The target is the CRISPR-associated protein Csn2 from Enterococcaceae: MIQINFPHLDQPIELVKGKCNVLVVENNPIYSKVIYSIYNHQDEYFKIFDENNKLLKAKEIVTIFHPLAFDFNEKSIKTLFYNRIINQINMEVEEKQSLENNFRSLVNQLVELVDENNNLDVAYNDDLDFKNFFKSIDLSINQTIQSSIFEKIQLIINILDELAAEKLLIFTNLNIFLSNQEYLYMMEQINLNNQTVLIIESSRYTLENIPYYYLDTDFFLDESMVKLD

The starting design is a 79-residue minibinder: KKRSRAELRQEMKGLIFFIKQLLKQAEKAIDKLEEMFSGGEGVDKERIKIILMLIEYNLKKIEKYLKELEEVIEEEEEN

The two are predicted to dock like this:
């Protein structure tokens, strides 16, 4: 069980792996400190422990603070994407060698064009660096405009299932964009994907019949709802 | 404003991708239902209802994306 702890909790909050977990913090000062601790990758106030009681590292967490501001091509997401592709290429030795040889041939063709028309001694690198090559061709996840914010959230969830299946996903303030039914659909999609997700909400708005951990304005933790299995 | 042939082809790829994602989700949902019924215990009827509703919702989205794909194909043929 992944565990969450921060000041004012009576006991640690236990997250269920492979499921969607909801925490409601209806106290603006505490909510603000929780979110800011996550934003700064600071584990002194808001602590997340793995199954071995060790603090999760920032690289083991992906955080989406605002679904509308989410960019599939931001540096952190591109890093996940590029690393996945490089790992796949490294597992296919013949394809990797073919790519490297084709790149070397391309470089040689370009250098021959330079040499044909210039009396210069040019230097070049014909070793394929996959990360730099991906950047040079702008290898990126194509993003079409979704018809609703819920559809964008569904797409984010599925892309992160592909790119970050083993990581803890943290979302904040989704209930302000979703109907109760859409929230239920989102939770079921996450559960069907066996993703480990924490959603931190600032209110109980639209959370009817949704299991959540609740920290109220008086700093009491309450498990007020039955979790969906 | 008419879109270029390259822009239309990229949109077609995006729509096909969304349809594939929704089909994968439908398959996961059906596999989960199959697992729940094979268990032989009292199944969670509320969760089954949510899963069925999610499948129906995603199937309606597939239908919408198929209509959009038809529109993009027609626009490419006119160009």
């Amino acid at each position: 069980m992944i565990q969450i702890n921060f000041p004012h909790l009576d006991q640690p909050i236990e997250l269920v792996k492979g499921k969607c977990n909801v925490l409601v913090v209806e106290n603006n000062p505490i909510y603000s400190k929780v979110i800011y601790s996550i934003y700064n990758h600071q584990d002194e106030y808001f602590k997340i422990f793995d199954e071995n009681n060790k603090l999760l590292k920032a690289k083991e967490i992906v955080t989406i603070f605002h679904p509308l501001a989410f960019d599939f091509n931001e540096k952190s997401i591109k890093t996940l994407f590029y690393n996945r592709i490089i790992n796949q290429i490294n597992m296919e030795v013949e394809e990797k060698q073919s790519l490297e040889n084709n790149f070397r041939s391309l470089v040689n063709q370009l250098v021959e064009l330079v040499d044909e028309n210039n009396n210069l001694d040019v230097a070049y690198n014909d070793d394929l660096d996959f990360k730099n090559f991906f950047k040079s061709i702008d290898l990126s996840i194509n993003q079409t405009i979704q018809s609703s914010i819920f559809e964008k959230i569904q797409l984010i969830i599925n892309i992160l299932d592909e790119l970050a299946a083993e990581k803890l996903l943290i979302f904040t303030n989704l209930n302000i964009f979703l109907s109760n039914q859409e929230y239920l659909y989102m939770m079921e999609q996450i559960n069907l994907n066996n993703q480990t997700v924490l959603i931190i909400e600032s209110s109980r708005y639209t959370l009817e019949n949704i299991p959540y951990y609740y920290l109220d304005t008086d700093f009491f933790l309450d498990e007020s709802m039955v979790k969906l299995d | 404003k008419k879109r270029s042939r390259a822009e239309l082809r990229q949109e077609m790829k995006g729509l096909i991708f969304f349809i594939k994602q929704l089909l994968k989700q439908a398959e996961k949902a059906i596999d989960k239902l199959e697992e729940m019924f094979s268990g032989g215990e009292g199944v969670d009827k509320e969760r089954i209802k949510i899963i069925l509703m999610l499948i129906e919702y995603n199937l309606k989205k597939i239908e919408k994306y198929l209509k959009e794909l038809e529109e993009v194909i027609e626009e490419e043929e006119e160009n």

The site on Csn2 comprises a loop, N142 to S148, and two helical stretches, F150 to D161 and Q181 to N193. The binder meets it with two helices. Below, residues numbered above 100 are the target's and all others are the binder's. All structures and binding effects here are computed, not measured. Each design is made from, and compared with, the best so far, called the incumbent.

We begin with K28Q/M53W. K28, on helix 1, forms a salt bridge with D161 and a hydrogen bond to N193; M53, on helix 2, rests against Q181 and Y185. The pair is predicted to be strongly deleterious. No reliable complex emerges, so lost charge and added bulk are only possible explanations.

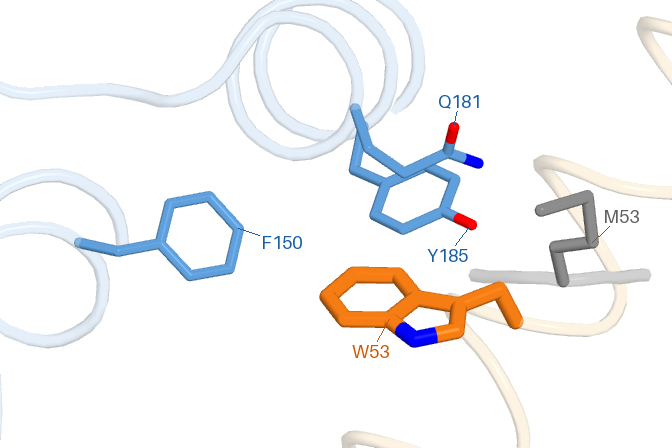
M53W beside F150, Q181 and Y185, with the old side chain gray, the new one orange and target residues blue. In every panel, a dashed line is a polar contact in that particular model; the text goes by what most predictions agree on, which may be fewer bonds.

In Q25M/E56M/E78R, Q25 on helix 1 lies against Q189, while the helix 2 glutamates make no lasting target contact. This design is expected to be a stronger binder and becomes the incumbent. M25 reaches both Q189 and L192, Q21 gains a hydrogen bond to N158, and M56 and R78 stay off the target. Methionine plausibly suits the nonpolar L192, though its contribution is not isolated.

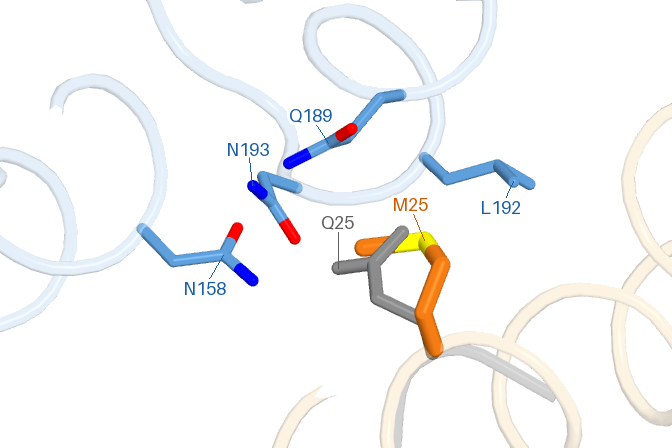
Q25M with target residues N158, Q189, L192 and N193.

K13R/L15V/M25Y alters helix 1, where K13 has no steady partner, L15 grazes T144 and M25 covers Q189 and L192. A much weaker binder is expected. R13 stays free, V15 meets I145, and K24 pairs with E162. Y25 trades L192 for N158, which loses its bond to Q21, so the ring may be intruding on a polar contact.

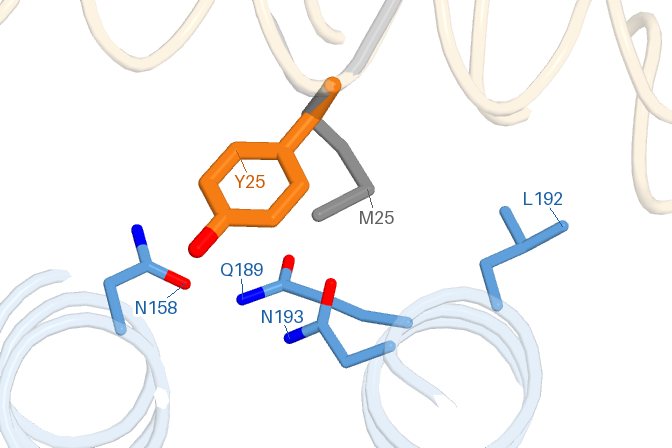
M25Y with target residues N158, Q189, L192 and N193.

K45Y replaces a helix 2 lysine that does not engage the target. The mutation is predicted to be neutral and is not kept. The tyrosine finds no partner either.

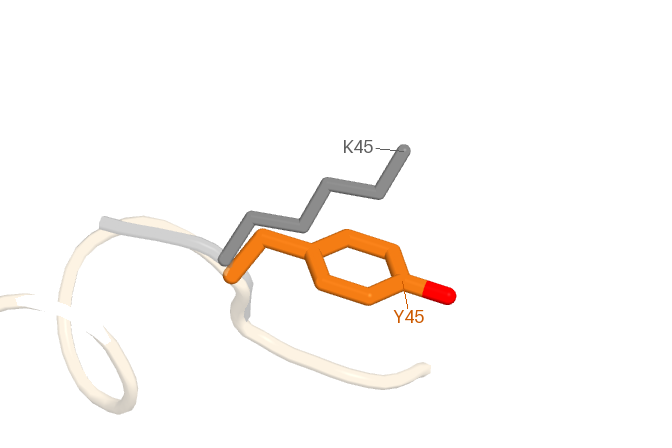
K45Y, with no target residue near enough to draw.

I50Y changes a helix 2 residue that sits against L184 and E188. It is predicted to be strongly deleterious. Y50 contacts L184, Y185 and E188 and hydrogen-bonds to the backbone of the first two, while R47 stops packing against E188. The ring may be too large here; extra contacts need not mean a better fit.

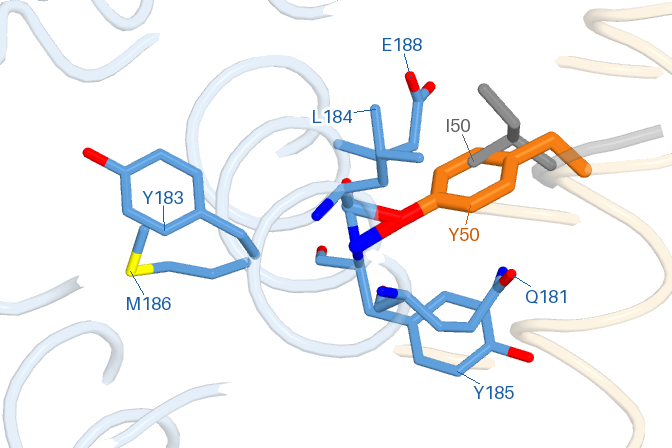
I50Y with target residues Q181, Y183, L184, Y185, M186 and E188.

F17Y adds a hydroxyl to a helix 1 ring that only brushes L155. The mutation is predicted to be beneficial and is carried forward. Y17 settles against L155, and M25 also reaches N193. Better contact between ring and leucine is the likely gain.

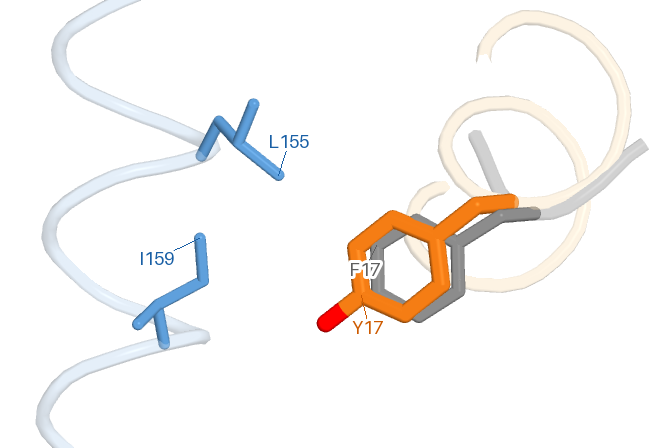
F17Y with target residues L155 and I159.

L54F/K61A changes helix 2, where L54 contacts Y185 and E188, and K61 lies against E151 in a salt bridge. The result is expected to be a stronger binder and takes over as incumbent. F54 spans Y185, Q189 and L192. A61 hardly reaches E151, but Y57 now packs against and hydrogen-bonds to that glutamate, and F18 meets Q146. These gains apparently outweigh the losses, which include the K28–D161 salt bridge and the I50–E188 contact. Neither mutation can be credited alone.

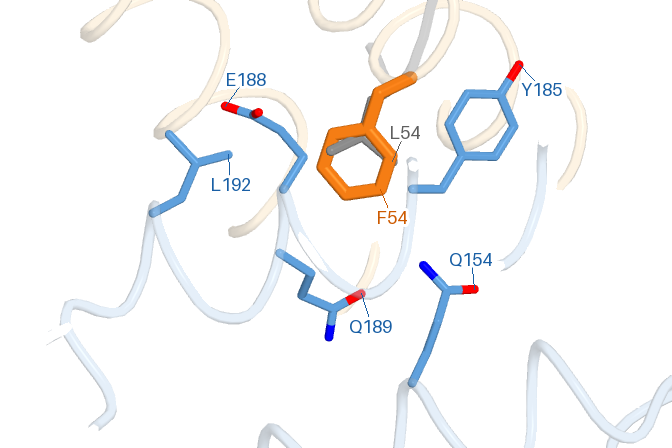
L54F with target residues Q154, Y185, E188, Q189 and L192.

A29V enlarges a helix 1 residue that just reaches L192. The prediction is a much weaker binder. V29 presses on L192, and contacts shift: I50 gains Y185 and F54 gains E188, but F18 loses E151, M25 loses N193 and I51 loses E188. The branched side chain may wedge the binder out of position.

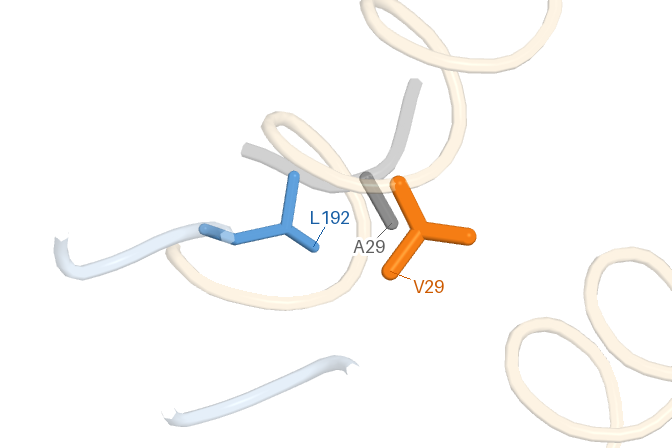
A29V with target residue L192.

In L22F/K28E/F54L, L22 skims Q154, K28 touches L192 and bonds to N193, and F54 covers Y185, Q189 and L192. The combination is predicted to be strongly deleterious, and the binder cannot be placed reliably. Earlier designs accommodate L54, which casts suspicion on crowding by F22 or repulsion between E28 and D161.

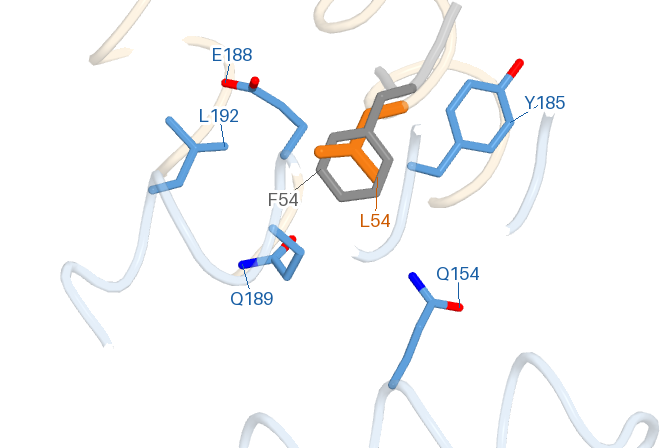
F54L with target residues Q154, Y185, E188, Q189 and L192.

Y17F removes the hydroxyl from the ring lying on L155. This is predicted to be neutral, and Y17 stays. Unlike before, F17 now packs against L155 too, suggesting that seating the ring matters more than the hydroxyl itself.

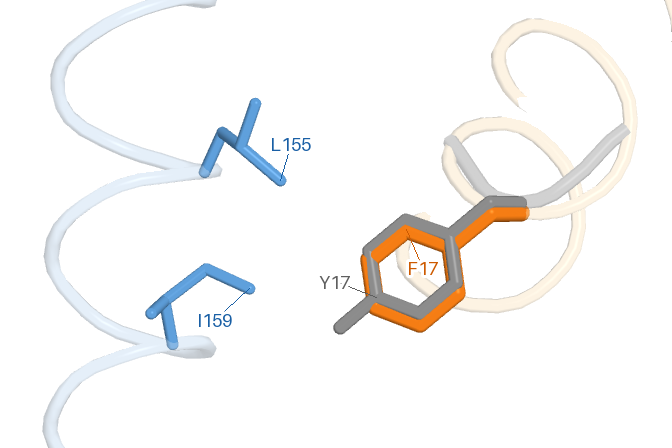
Y17F with target residues L155 and I159.

Next is Q10R/F18L/K28Y. Q10 packs against and hydrogen-bonds to N142, F18 contacts Q146, E151 and L155, and K28 engages L192 and N193. This design is expected to bind much more weakly. R10 keeps only a backbone bond to N142, L18 touches T144 and L155, and Y28 retains only L192. Helix 2 also loses Y57–E151 packing and the N58–Q154 and Y65–S147 side-chain bonds, so the damage is probably distributed.

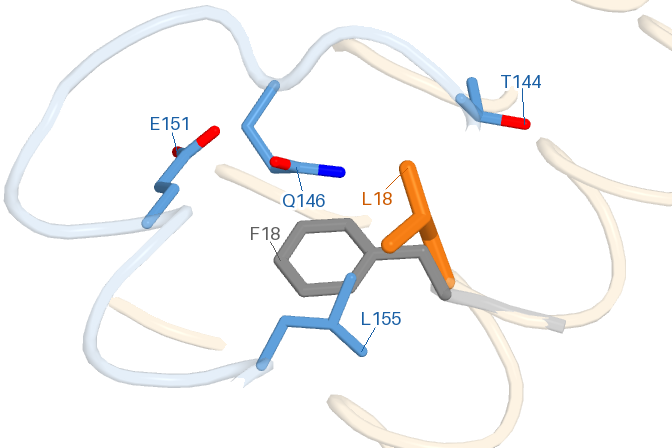
F18L with target residues T144, Q146, E151 and L155.

A29G removes the methyl group that grazes L192. Predicted binding is essentially unchanged, and the incumbent keeps alanine. Glycine makes similarly faint contact. Taken with A29V, this suggests that the position mainly needs to be small.

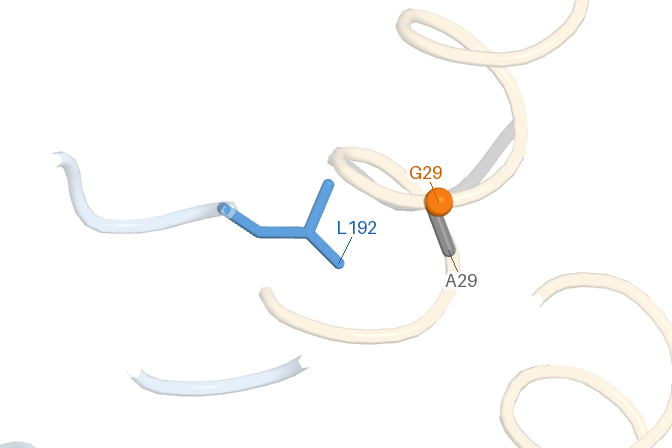
A29G with target residue L192.

F54Y/K64I changes the ring on Y185, Q189 and L192, and a helix 2 lysine that hydrogen-bonds to S147 and forms a salt bridge with E151. A weaker binder is expected. Y54 keeps the same neighbors, whereas I64 loses both partners. Removing the lysine is the more visible cause, though the added hydroxyl could also carry a cost.

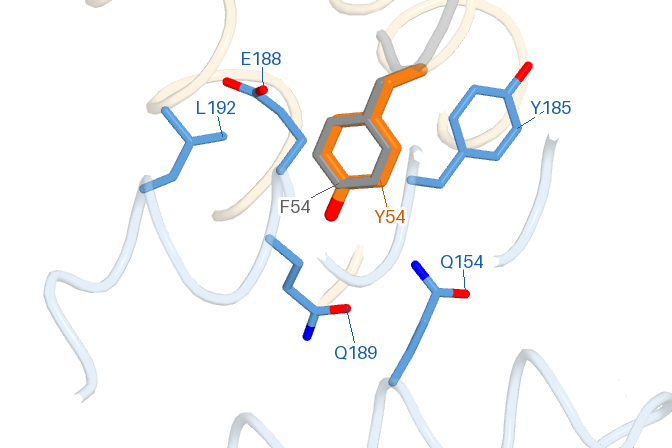
F54Y with target residues Q154, Y185, E188, Q189 and L192.

K28T/K64L replaces two lysines, the first on L192 and N193, the second on S147 and E151. The pair is predicted to be deleterious. T28 touches L192 without bonding to N193, and L64 has no lasting contact. Again, the lysines' polar interactions seem useful.

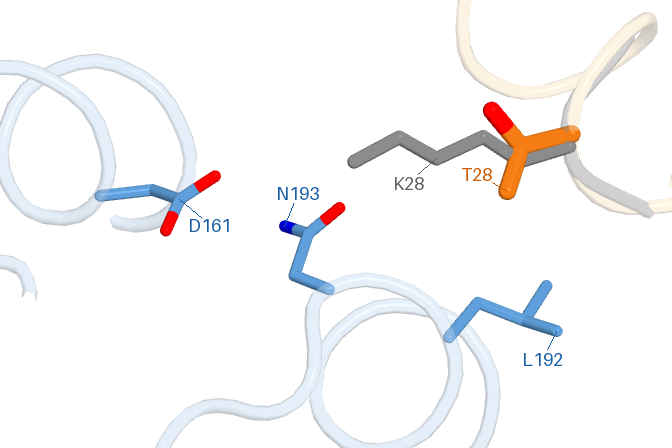
K28T with target residues D161, L192 and N193.

K13T shortens a helix 1 residue that, in this incumbent, brushes N142. The predicted effect is neutral, so K13 remains. Threonine makes equally slight contact, as befits a peripheral position.

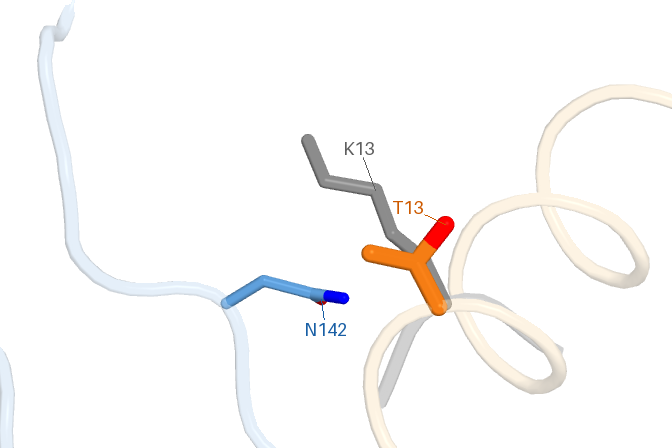
K13T with target residue N142.

In L22S/I51M/Y65F, L22 grazes Q154, I51 rests on E188, and Y65 hydrogen-bonds to S147 and E151 while lying against the latter. The design is expected to be a much weaker binder. S22 leaves the target, and M51 and F65 scarcely reach E188 and E151, respectively. F54 and Y57 gain contacts, but F18 and Q21 lose some. The missing tyrosine hydroxyl is a likely contributor, and serine may also loosen the binder's own packing.

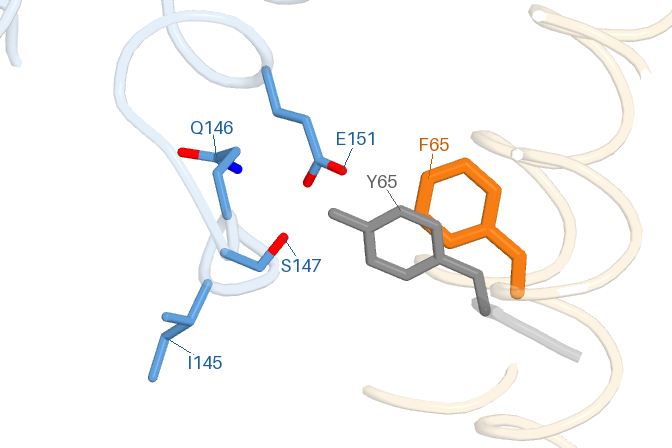
Y65F with target residues I145, Q146, S147 and E151.

Q10I/F54V/N58Q alters Q10, bonded to N142; F54, on Y185, Q189 and L192; and N58, bonded to Q154. Together these mutations are predicted to be strongly deleterious. I10 only skims N142, V54 contacts Y185 and E188, and Q58 bonds to Y185 instead. The K28–D161 salt bridge returns, but Y17, F18 and Q21 each lose a partner. Lost hydrogen bonds and reduced coverage of L192 plausibly share the blame.

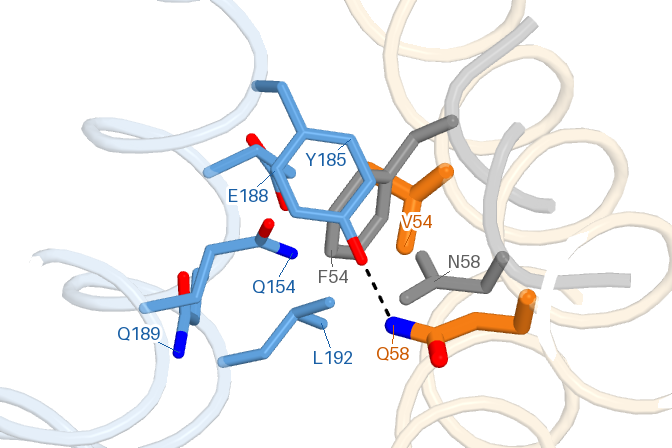
F54V/N58Q with target residues Q154, Y185, E188, Q189 and L192.

Y17I/F54W replaces the ring on L155 and the ring on Y185, Q189 and L192. Much weaker binding is predicted. I17 loses the target, while W54 keeps those neighbors and adds E188. The Q10–N142 backbone bond, the Q21–N158 bond and M25–L192 packing all disappear. Tryptophan may push helix 1 away just as isoleucine gives up L155.

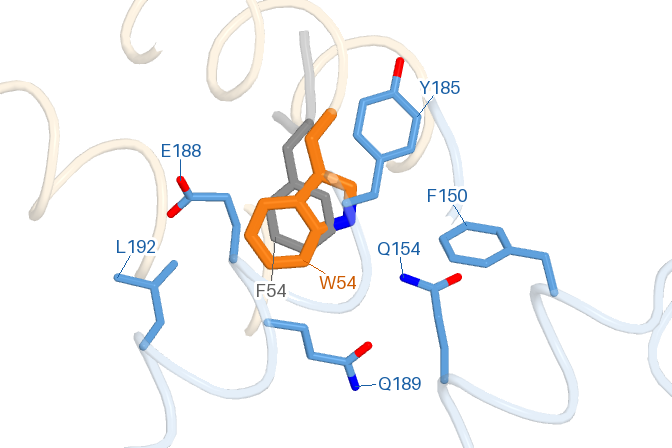
F54W with target residues F150, Q154, Y185, E188, Q189 and L192.

The best design overall carries F17Y/Q25M/L54F/E56M/K61A/E78R. Its interface is confidently modelled, and it is expected to be a much stronger binder than the start.

Its sequence is: KKRSRAELRQEMKGLIYFIKQLLKMAEKAIDKLEEMFSGGEGVDKERIKIILMFIMYNLKAIEKYLKELEEVIEEEERN

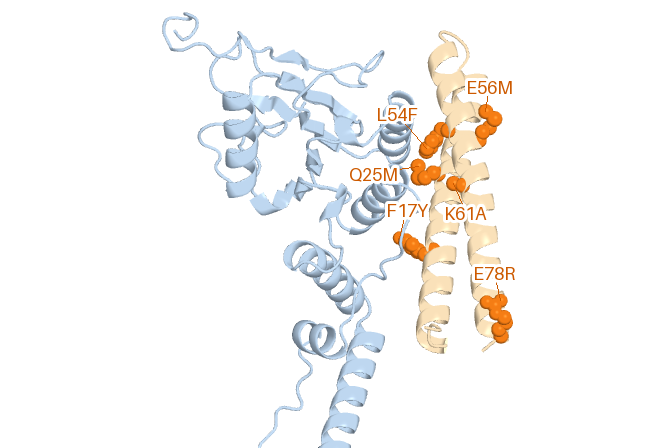
The final complex, with the target pale blue, the binder pale orange and side chains that differ from the start as orange spheres.

For this target, the predictions favor closely fitted nonpolar side chains flanked by polar contacts, though many preferences are inferred from combined mutations. On helix 1, that means aromatic rings at 17 and 18 against L155, a flexible methionine at 25 over Q189 and L192, and alanine or glycine at 29. On helix 2, it means phenylalanine at 54 across Y185, Q189 and L192, supported by the nonpolar I50, I51 and M53 and the ring of Y57.

The favored polar contacts join Q10 to N142, Q21 to N158, K28 to N193 and N58 to Q154. Y57, K64 and Y65 converge on E151, the latter two also holding S147. Positions 13 and 45 appear tolerant. The predictions argue against added bulk at 29 or 50 and, less directly, against tyrosine at 25, valine or tryptophan at 54, replacing L22, or stripping the polar groups from 10, 28, 64 and 65.